# Sequence changes in a nanobody against TusE

The target is the sulfurtransferase TusE from Nitrospirota.

Target sequence: MICFEGRFIPLDENGHLVNAGDWSEDLAIHLAELDGLTLDHRHWLVIRFIRDYHGIYDSVPMPKILVKGLNKAAGEERYNIRFLYGLFPGHPMRRSCRYAGVPQPAGCT

Starting nanobody, numbered sequentially along the chain: QVQLVESGGGLVQPGRSLRLSCAASGYNISRLSMAWYRQAPGKQRELVASIFYGGLASYADSVKGRFTISRDNGKNTVYLQMNSLKPEDTAVYYCNVGALGYWGQGTQVTVSS

Computed backbone of the complex, before any changes:
Amino acid sequence: MICFEGRFIPLDENGHLVNAGDWSEDLAIHLAELDGLTLDHRHWLVIRFIRDYHGIYDSVPMPKILVKGLNKAAGEERYNIRFLYGLFPGHPMRRSCRYAGVPQPAGCT
Amino acid sequence: QVQLVESGGGLVQPGRSLRLSCAASGYNISRLSMAWYRQAPGKQRELVASIFYGGLASYADSVKGRFTISRDNGKNTVYLQMNSLKPEDTAVYYCNVGALGYWGQGTQVTVSS
Repeated sequence: MICFEGRFIPLDENGHLVNAGDWSEDLAIHLAELDGLTLDHRHWLVIRFIRDYHGIYDSVPMPKILVKGLNKAAGEERYNIRFLYGLFPGHPMRRSCRYAGVPQPAGCT
Repeated sequence: QVQLVESGGGLVQPGRSLRLSCAASGYNISRLSMAWYRQAPGKQRELVASIFYGGLASYADSVKGRFTISRDNGKNTVYLQMNSLKPEDTAVYYCNVGALGYWGQGTQVTVSS
């Protein structure tokens, strides 16, 4: 649970949003700032993909699917797993899903 | 079938404005993010602007303050207002809807004196 804009926002034990309706772009920025991360244009590229993927498939993309999707949008092989680690240090899928306001990635630690 | 039709491109002088439109059909885009990409000759395709269904927009640094992305969910359409155009904005502009992988045919924007 965190306090945001005068409200308590429930989070699960892994820091992921419990209620999808609580998500906002400002909440994503706040969560990232608590982790010492400033979201820029590149982070929003990843967050956008994850949210759209989840909205379509009701699941979280595996890292290979995410990278493949980003490269398809770019029209060339521009991104790799290292790109994700550079944007979201430590646990790129766990972190990016947390800021995207989607559930903890299945099979990911 | 999802179809995206870009329009509004053309030849303009530096400092002028254009407004691009991307009309979607075959799917309701109201709950998906939308984006504009561009590709100049010999360059990689680059993300220019995106907008979430909640209204948050993000921009590449090269266009911040000059370009504005917006959407009209009632018309199933996304727009790109391009102000203070520069020769380096010359490119084919494509719209894209979410993770569905659908792209339009593109609309040419040429900024030249």

All structures and outcomes here are computed rather than measured, with each change judged from a predicted model of the interface.

## Y53P and Y59A

Q: What happens when the starting nanobody takes Y53P and Y59A, both in CDR2?

A: Predicted affinity decreases, so the starting sequence remains the working design. In it, Y53 lies against target R51 and hydrogen bonds to it, while the backbone of Y59 bonds to target H41. The variant cannot be placed reliably on the target. Proline may distort the loop and alanine may remove support from it, but their effects cannot be separated.

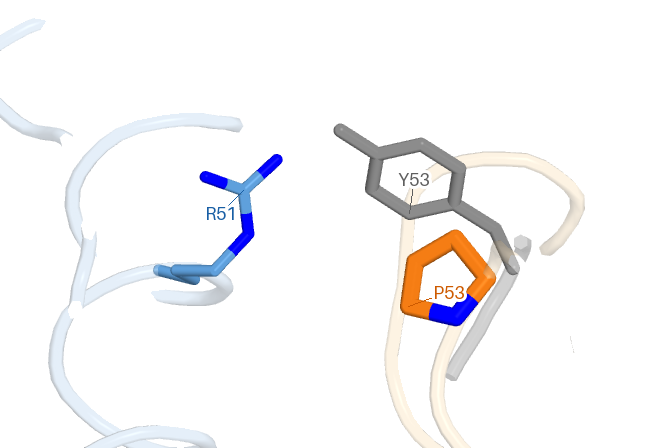
Y53P beside target R51, with the old side chain in gray, the new one in orange and target residues in blue. The close-ups each come from a single predicted structure, whose polar contacts are dashed; the text goes by what most predictions agree on, which may be fewer bonds.

## L56W and S58D

Q: How does CDR2 respond to L56W with S58D?

A: The pair is predicted to improve binding, and this variant becomes the working design. W56 rests against target E25 and W44, as leucine did, but offers a broader, aromatic surface. D58 keeps the serine's contact with W44 and also reaches target H41, where its carboxylate suits a hydrogen bond with the histidine ring. Some other contacts come and go, including a new backbone bond from binder L47 to H41. Either change, or both, could account for the gain.

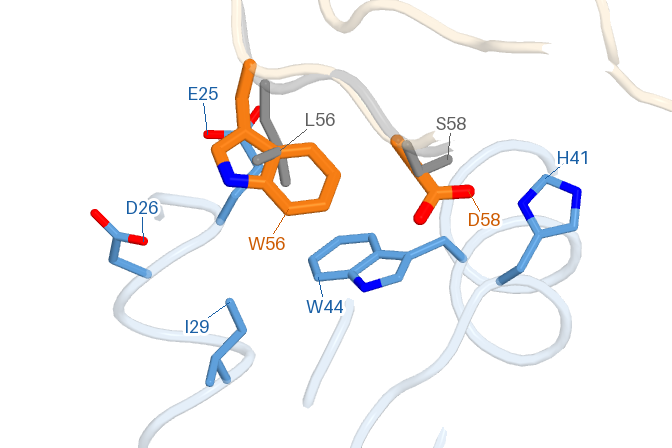
L56W and S58D near target E25, H41 and W44.

## A35G and Y59H

Q: What comes of pairing A35G in CDR1 with Y59H in CDR2?

A: The predicted effect is strongly negative, and neither change is kept. In the working design, A35 only grazes target R48 and Y59 only grazes target H41. The variant has no dependable docking arrangement. Such faint contacts do not explain the loss, so the cause may lie in how these residues support the nanobody's own fold.

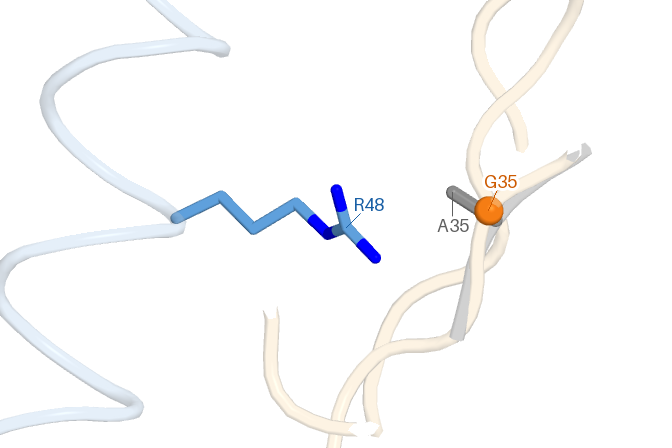
A35G near target R48.

## Y27L

Q: What does Y27L in CDR1 do on its own?

A: Predicted binding is weaker, so tyrosine stays. Y27 brushes target I56, whereas the smaller leucine makes no consistent contact with the target. Binder A60 also loses touch with target H41. The aromatic ring may help position CDR1, though its marginal contact is thin evidence.

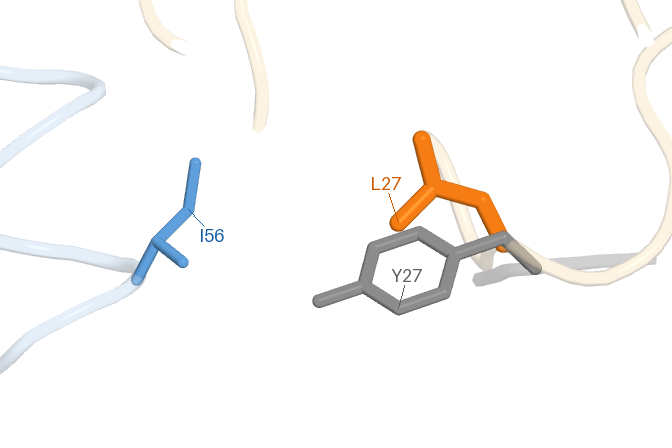
Y27L near target I56.

## S33I and G98R

Q: How does the design fare with S33I in CDR1 and G98R in CDR3?

A: Predicted affinity decreases sharply, and the working design stands. S33 hydrogen bonds to target R48 and D52, and its backbone also bonds to D52. G98 sits at the fringe of the same residues. Isoleucine has no hydroxyl for the side-chain bonds, and arginine adds bulk and positive charge near R48. Either could explain why the model finds no convincing complex.

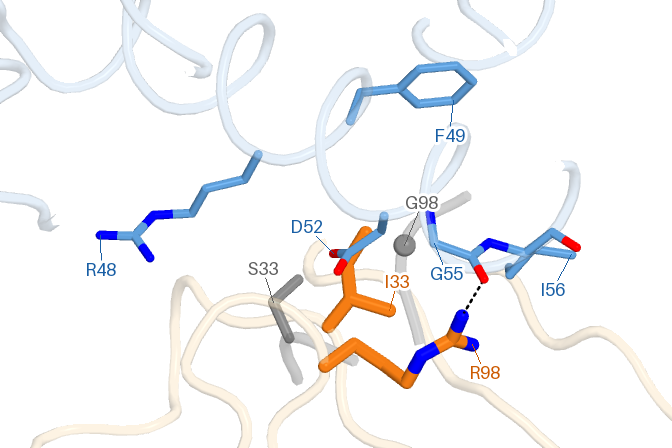
S33I and G98R near target R48, F49 and D52.

## W56R and D58S

Q: What follows from W56R together with D58S in CDR2?

A: These changes are predicted to impair binding severely and are dropped. W56 covers target E25 and W44, while D58 bonds to target H41 and touches W44. With both replaced, the nanobody's placement becomes uncertain. Position 58 is back to its starting serine, which docked well enough alongside L56. That suggests arginine is a poor fit at 56, despite the nearby acidic E25.

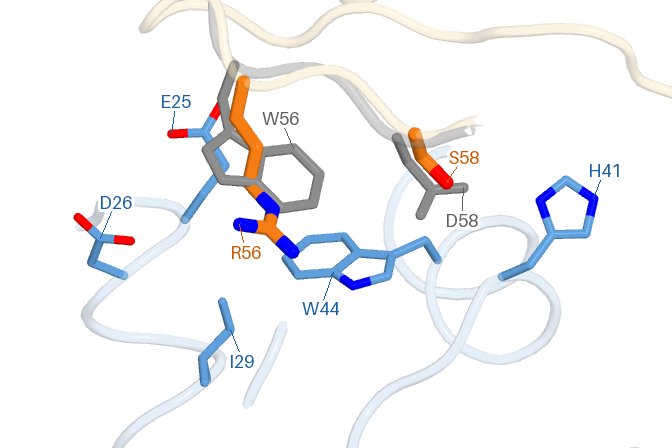
W56R and D58S near target E25, H41 and W44.

## F52S

Q: What is the effect of F52S in CDR2?

A: Predicted binding is much weaker, and phenylalanine is retained. The F52 ring nestles among target W23, E25, W44 and R48, and with serine no reliable binding mode emerges. Because this is a single change, it points directly to position 52. A small polar side chain probably cannot fill the space between the tryptophans and the long arm of R48.

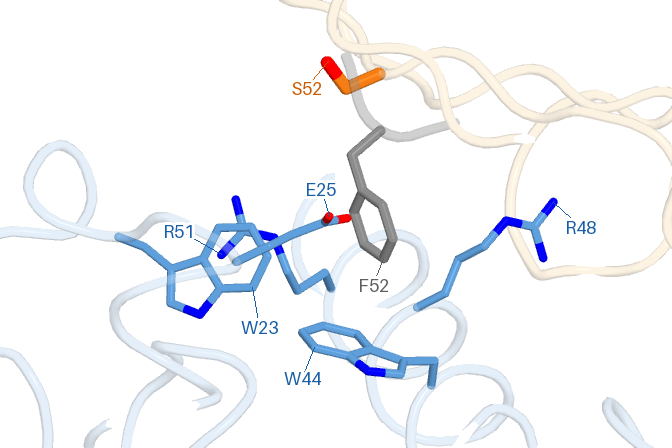
F52S among target W23, E25, W44 and R48.

## F52Y and Y53W

Q: How does the aromatic pair F52Y and Y53W fare in CDR2?

A: The predicted effect is negative and large, so both are discarded. F52 occupies the patch around target W44 and R48, while Y53 now only skims target R51. The model cannot dock the variant with any certainty. Tyrosine's hydroxyl may be hard to accommodate, or tryptophan may crowd the loop. Keeping both positions aromatic is evidently not enough.

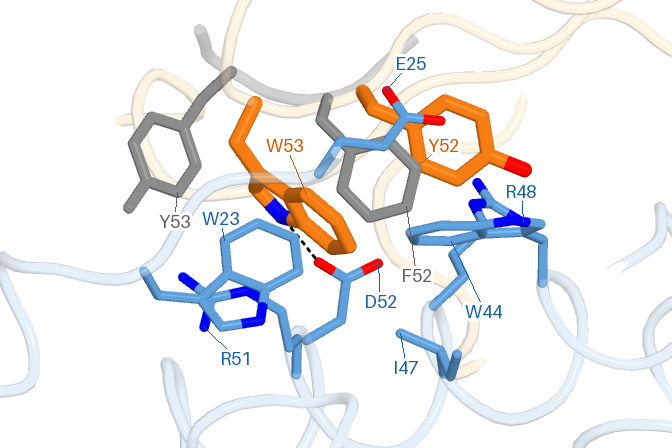
F52Y and Y53W near target W23, W44, R48 and R51.

## S33R and A35W

Q: What happens with S33R and A35W in CDR1?

A: Predicted affinity decreases steeply, leaving the working design as it was. S33 bonds to target R48 and D52, and A35 lies just within reach of R48. Arginine could in principle pair with D52, but the variant yields no trustworthy complex. Both replacements are far larger than the originals, so crowding around R48 is a plausible cause.

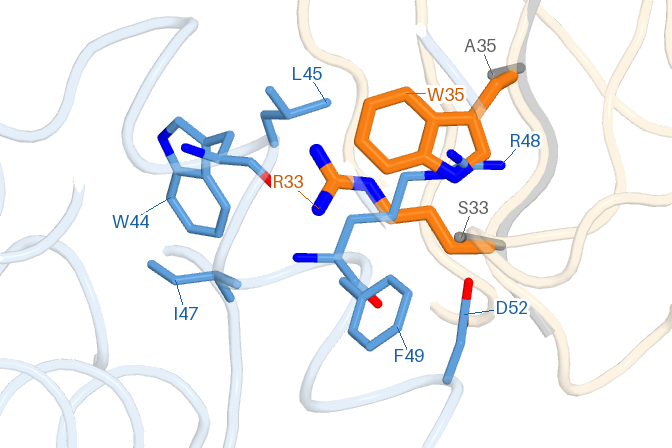
S33R and A35W near target R48 and D52, with the variant laid onto the earlier design's pose.

## M34S

Q: What does M34S in CDR1 do alone?

A: It is predicted to improve binding greatly and joins the working design. Methionine and serine both make only glancing contact with target R48. Elsewhere, binder L47 regains a contact with target L45, and binder F52 loses one with target W23. These shifts do not explain so large a gain. This position usually faces a nanobody's core, so serine may act indirectly, by letting CDR1 settle differently.

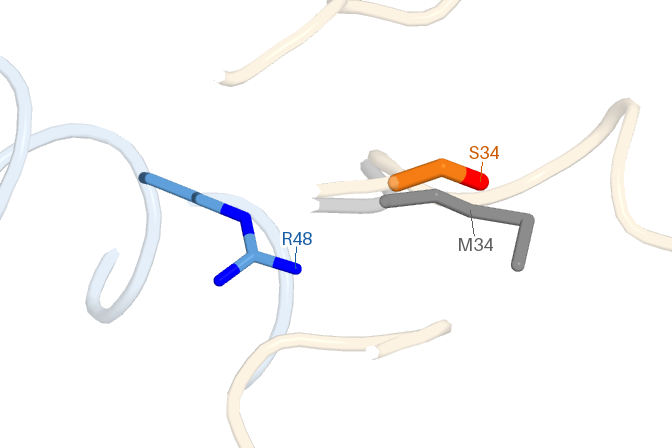
M34S near target R48.

## S33T and Y53L

Q: How do S33T in CDR1 and Y53L in CDR2 work together?

A: The predicted effect is positive, and both changes are carried forward. T33 preserves the serine's hydrogen bonds to target R48 and D52 and now also fits closely against D52. Threonine keeps the hydroxyl while adding a methyl group, which may fill the site better. At 53, neither tyrosine nor leucine has a lasting target contact at this stage. The contacts point toward T33, but no variant tests it alone.

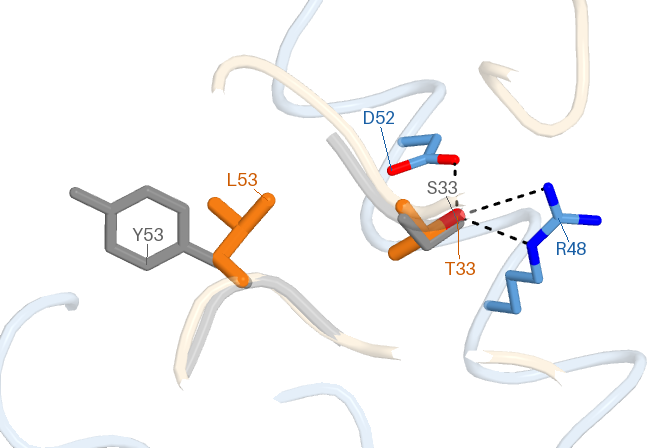
S33T and Y53L, with target R48 and D52.

## D58V and A99Q

Q: What results from D58V in CDR2 with A99Q in CDR3?

A: Predicted binding is far weaker, and the pair is set aside. D58 hydrogen bonds to target H41, while A99 tucks against target R48, F49 and D52, bonding to D52 through its backbone. The variant's position on the target is unresolved. Valine cannot make the aspartate's bond, and glutamine may be too long for the space alanine occupies.

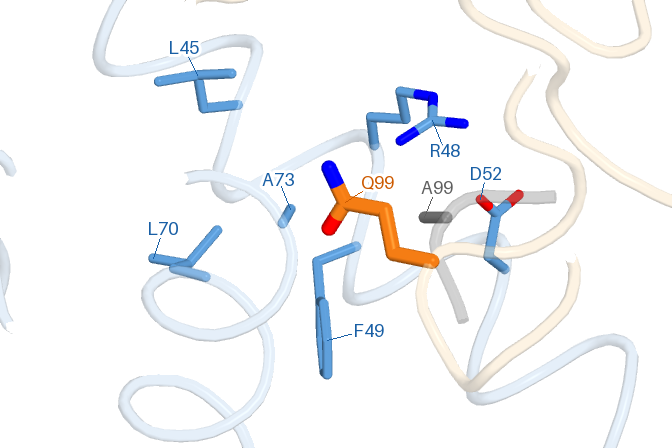
A99Q near target R48, F49 and D52.

## L32I and D58L

Q: What about L32I in CDR1 combined with D58L in CDR2?

A: Predicted affinity decreases markedly, so the working design is unchanged. L32 leans on target D52 and I56, and D58 meets target H41 and W44. No credible complex is modelled for the variant. Isoleucine branches closer to the backbone and could disturb CDR1, but losing the aspartate's bond to H41 might be enough by itself.

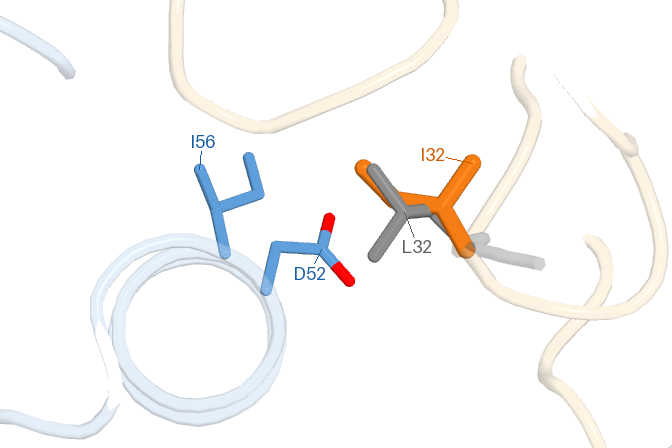
L32I near target D52 and I56.

## S34P

Q: How does S34P in CDR1 compare with the working design?

A: Proline is predicted to impair binding substantially, so serine stays. Both residues only brush target R48, but their surroundings shift. Binder T33, A35 and N96 gain contacts with R48, while binder T33 and L100 lose close contact with target D52. The backbone bond from binder Y59 to target H41 also disappears. Proline's rigid backbone probably reshapes CDR1, and the new contacts do not appear to compensate.

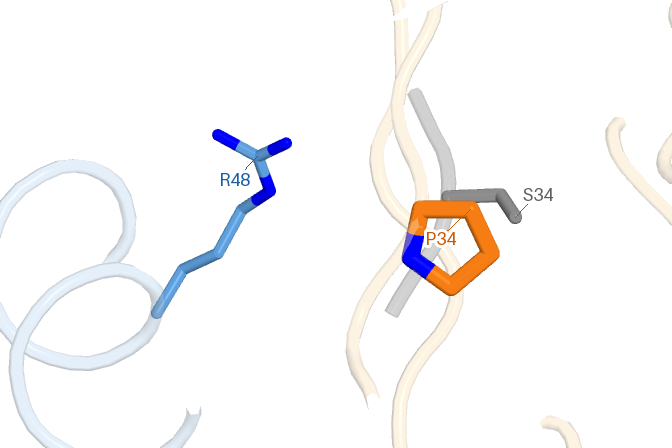
S34P near target R48.

## D58M

Q: What does D58M in CDR2 do by itself?

A: The predicted effect is heavily negative, and aspartate is kept. Methionine still lies against target H41 and W44 but makes no hydrogen bond to H41. Binder L47 also loses its hold on H41, and binder R45 loses a bond to the backbone of target A73. This single change suggests that H41 needs a polar partner, consistent with the valine and leucine variants.

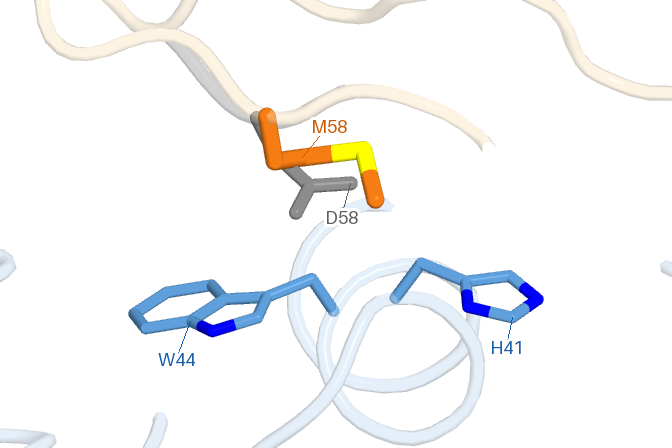
D58M beside target H41 and W44.

## T33N and A35R

Q: What happens when CDR1 takes T33N and A35R?

A: Predicted binding is considerably weaker, and neither change is adopted. T33 bonds to target R48 and D52, while A35 sits at the edge of R48. The model cannot settle on a placement for the variant. Asparagine can form hydrogen bonds, but with a different geometry from threonine, and arginine brings a large, like charge toward R48. Either may be responsible.

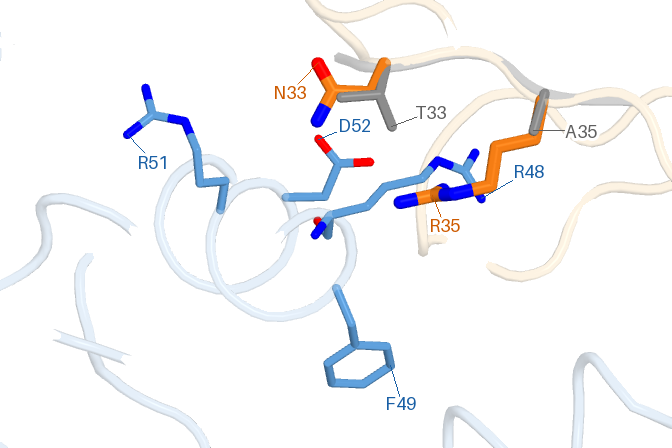
T33N and A35R near target R48 and D52, with the variant laid onto the earlier design's pose.

## The final design

The best design carries S33T, M34S, Y53L, L56W and S58D. Its predicted binding is much stronger than that of the starting nanobody, and its interface is modelled with confidence.

Final sequence: QVQLVESGGGLVQPGRSLRLSCAASGYNISRLTSAWYRQAPGKQRELVASIFLGGWADYADSVKGRFTISRDNGKNTVYLQMNSLKPEDTAVYYCNVGALGYWGQGTQVTVSS

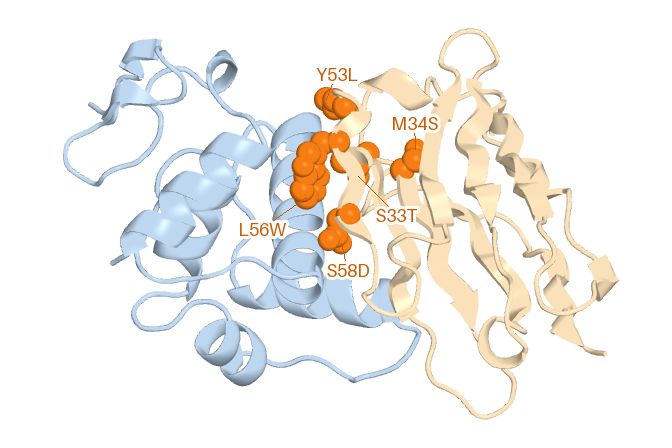
The whole final complex, with the target in pale blue, the binder in pale orange and side chains that differ from the start as orange spheres.

## What the predictions favor against TusE

Around target R48 and D52, the predictions favor a small hydroxyl-bearing side chain at binder position 33, with threonine in the best design. Binder L32, A99 and L100 supply nonpolar contacts along the neighboring stretch of target F49, D52, Y53 and I56. Serine is favored over methionine or proline at 34, probably for indirect reasons.

Around target E25, H41 and W44, they favor phenylalanine at binder position 52, tryptophan at 56 (supported only in combination), and aspartate at 58 to bond with H41. Framework residues extend the interface: L47 meets target H41 and L45, while Y37, Q44, R45 and W103 reach the region from target A73 to R78. None of these framework positions is varied, so their preferences are unknown.

The clearest changes to avoid, each unfavorable alone in the predictions, are serine at 52, methionine at 58, proline at 34 and, less severely, leucine at 27. Larger side chains at 35, 98 and 99, and non-hydroxyl ones at 33, also look risky, although that evidence comes only from paired changes.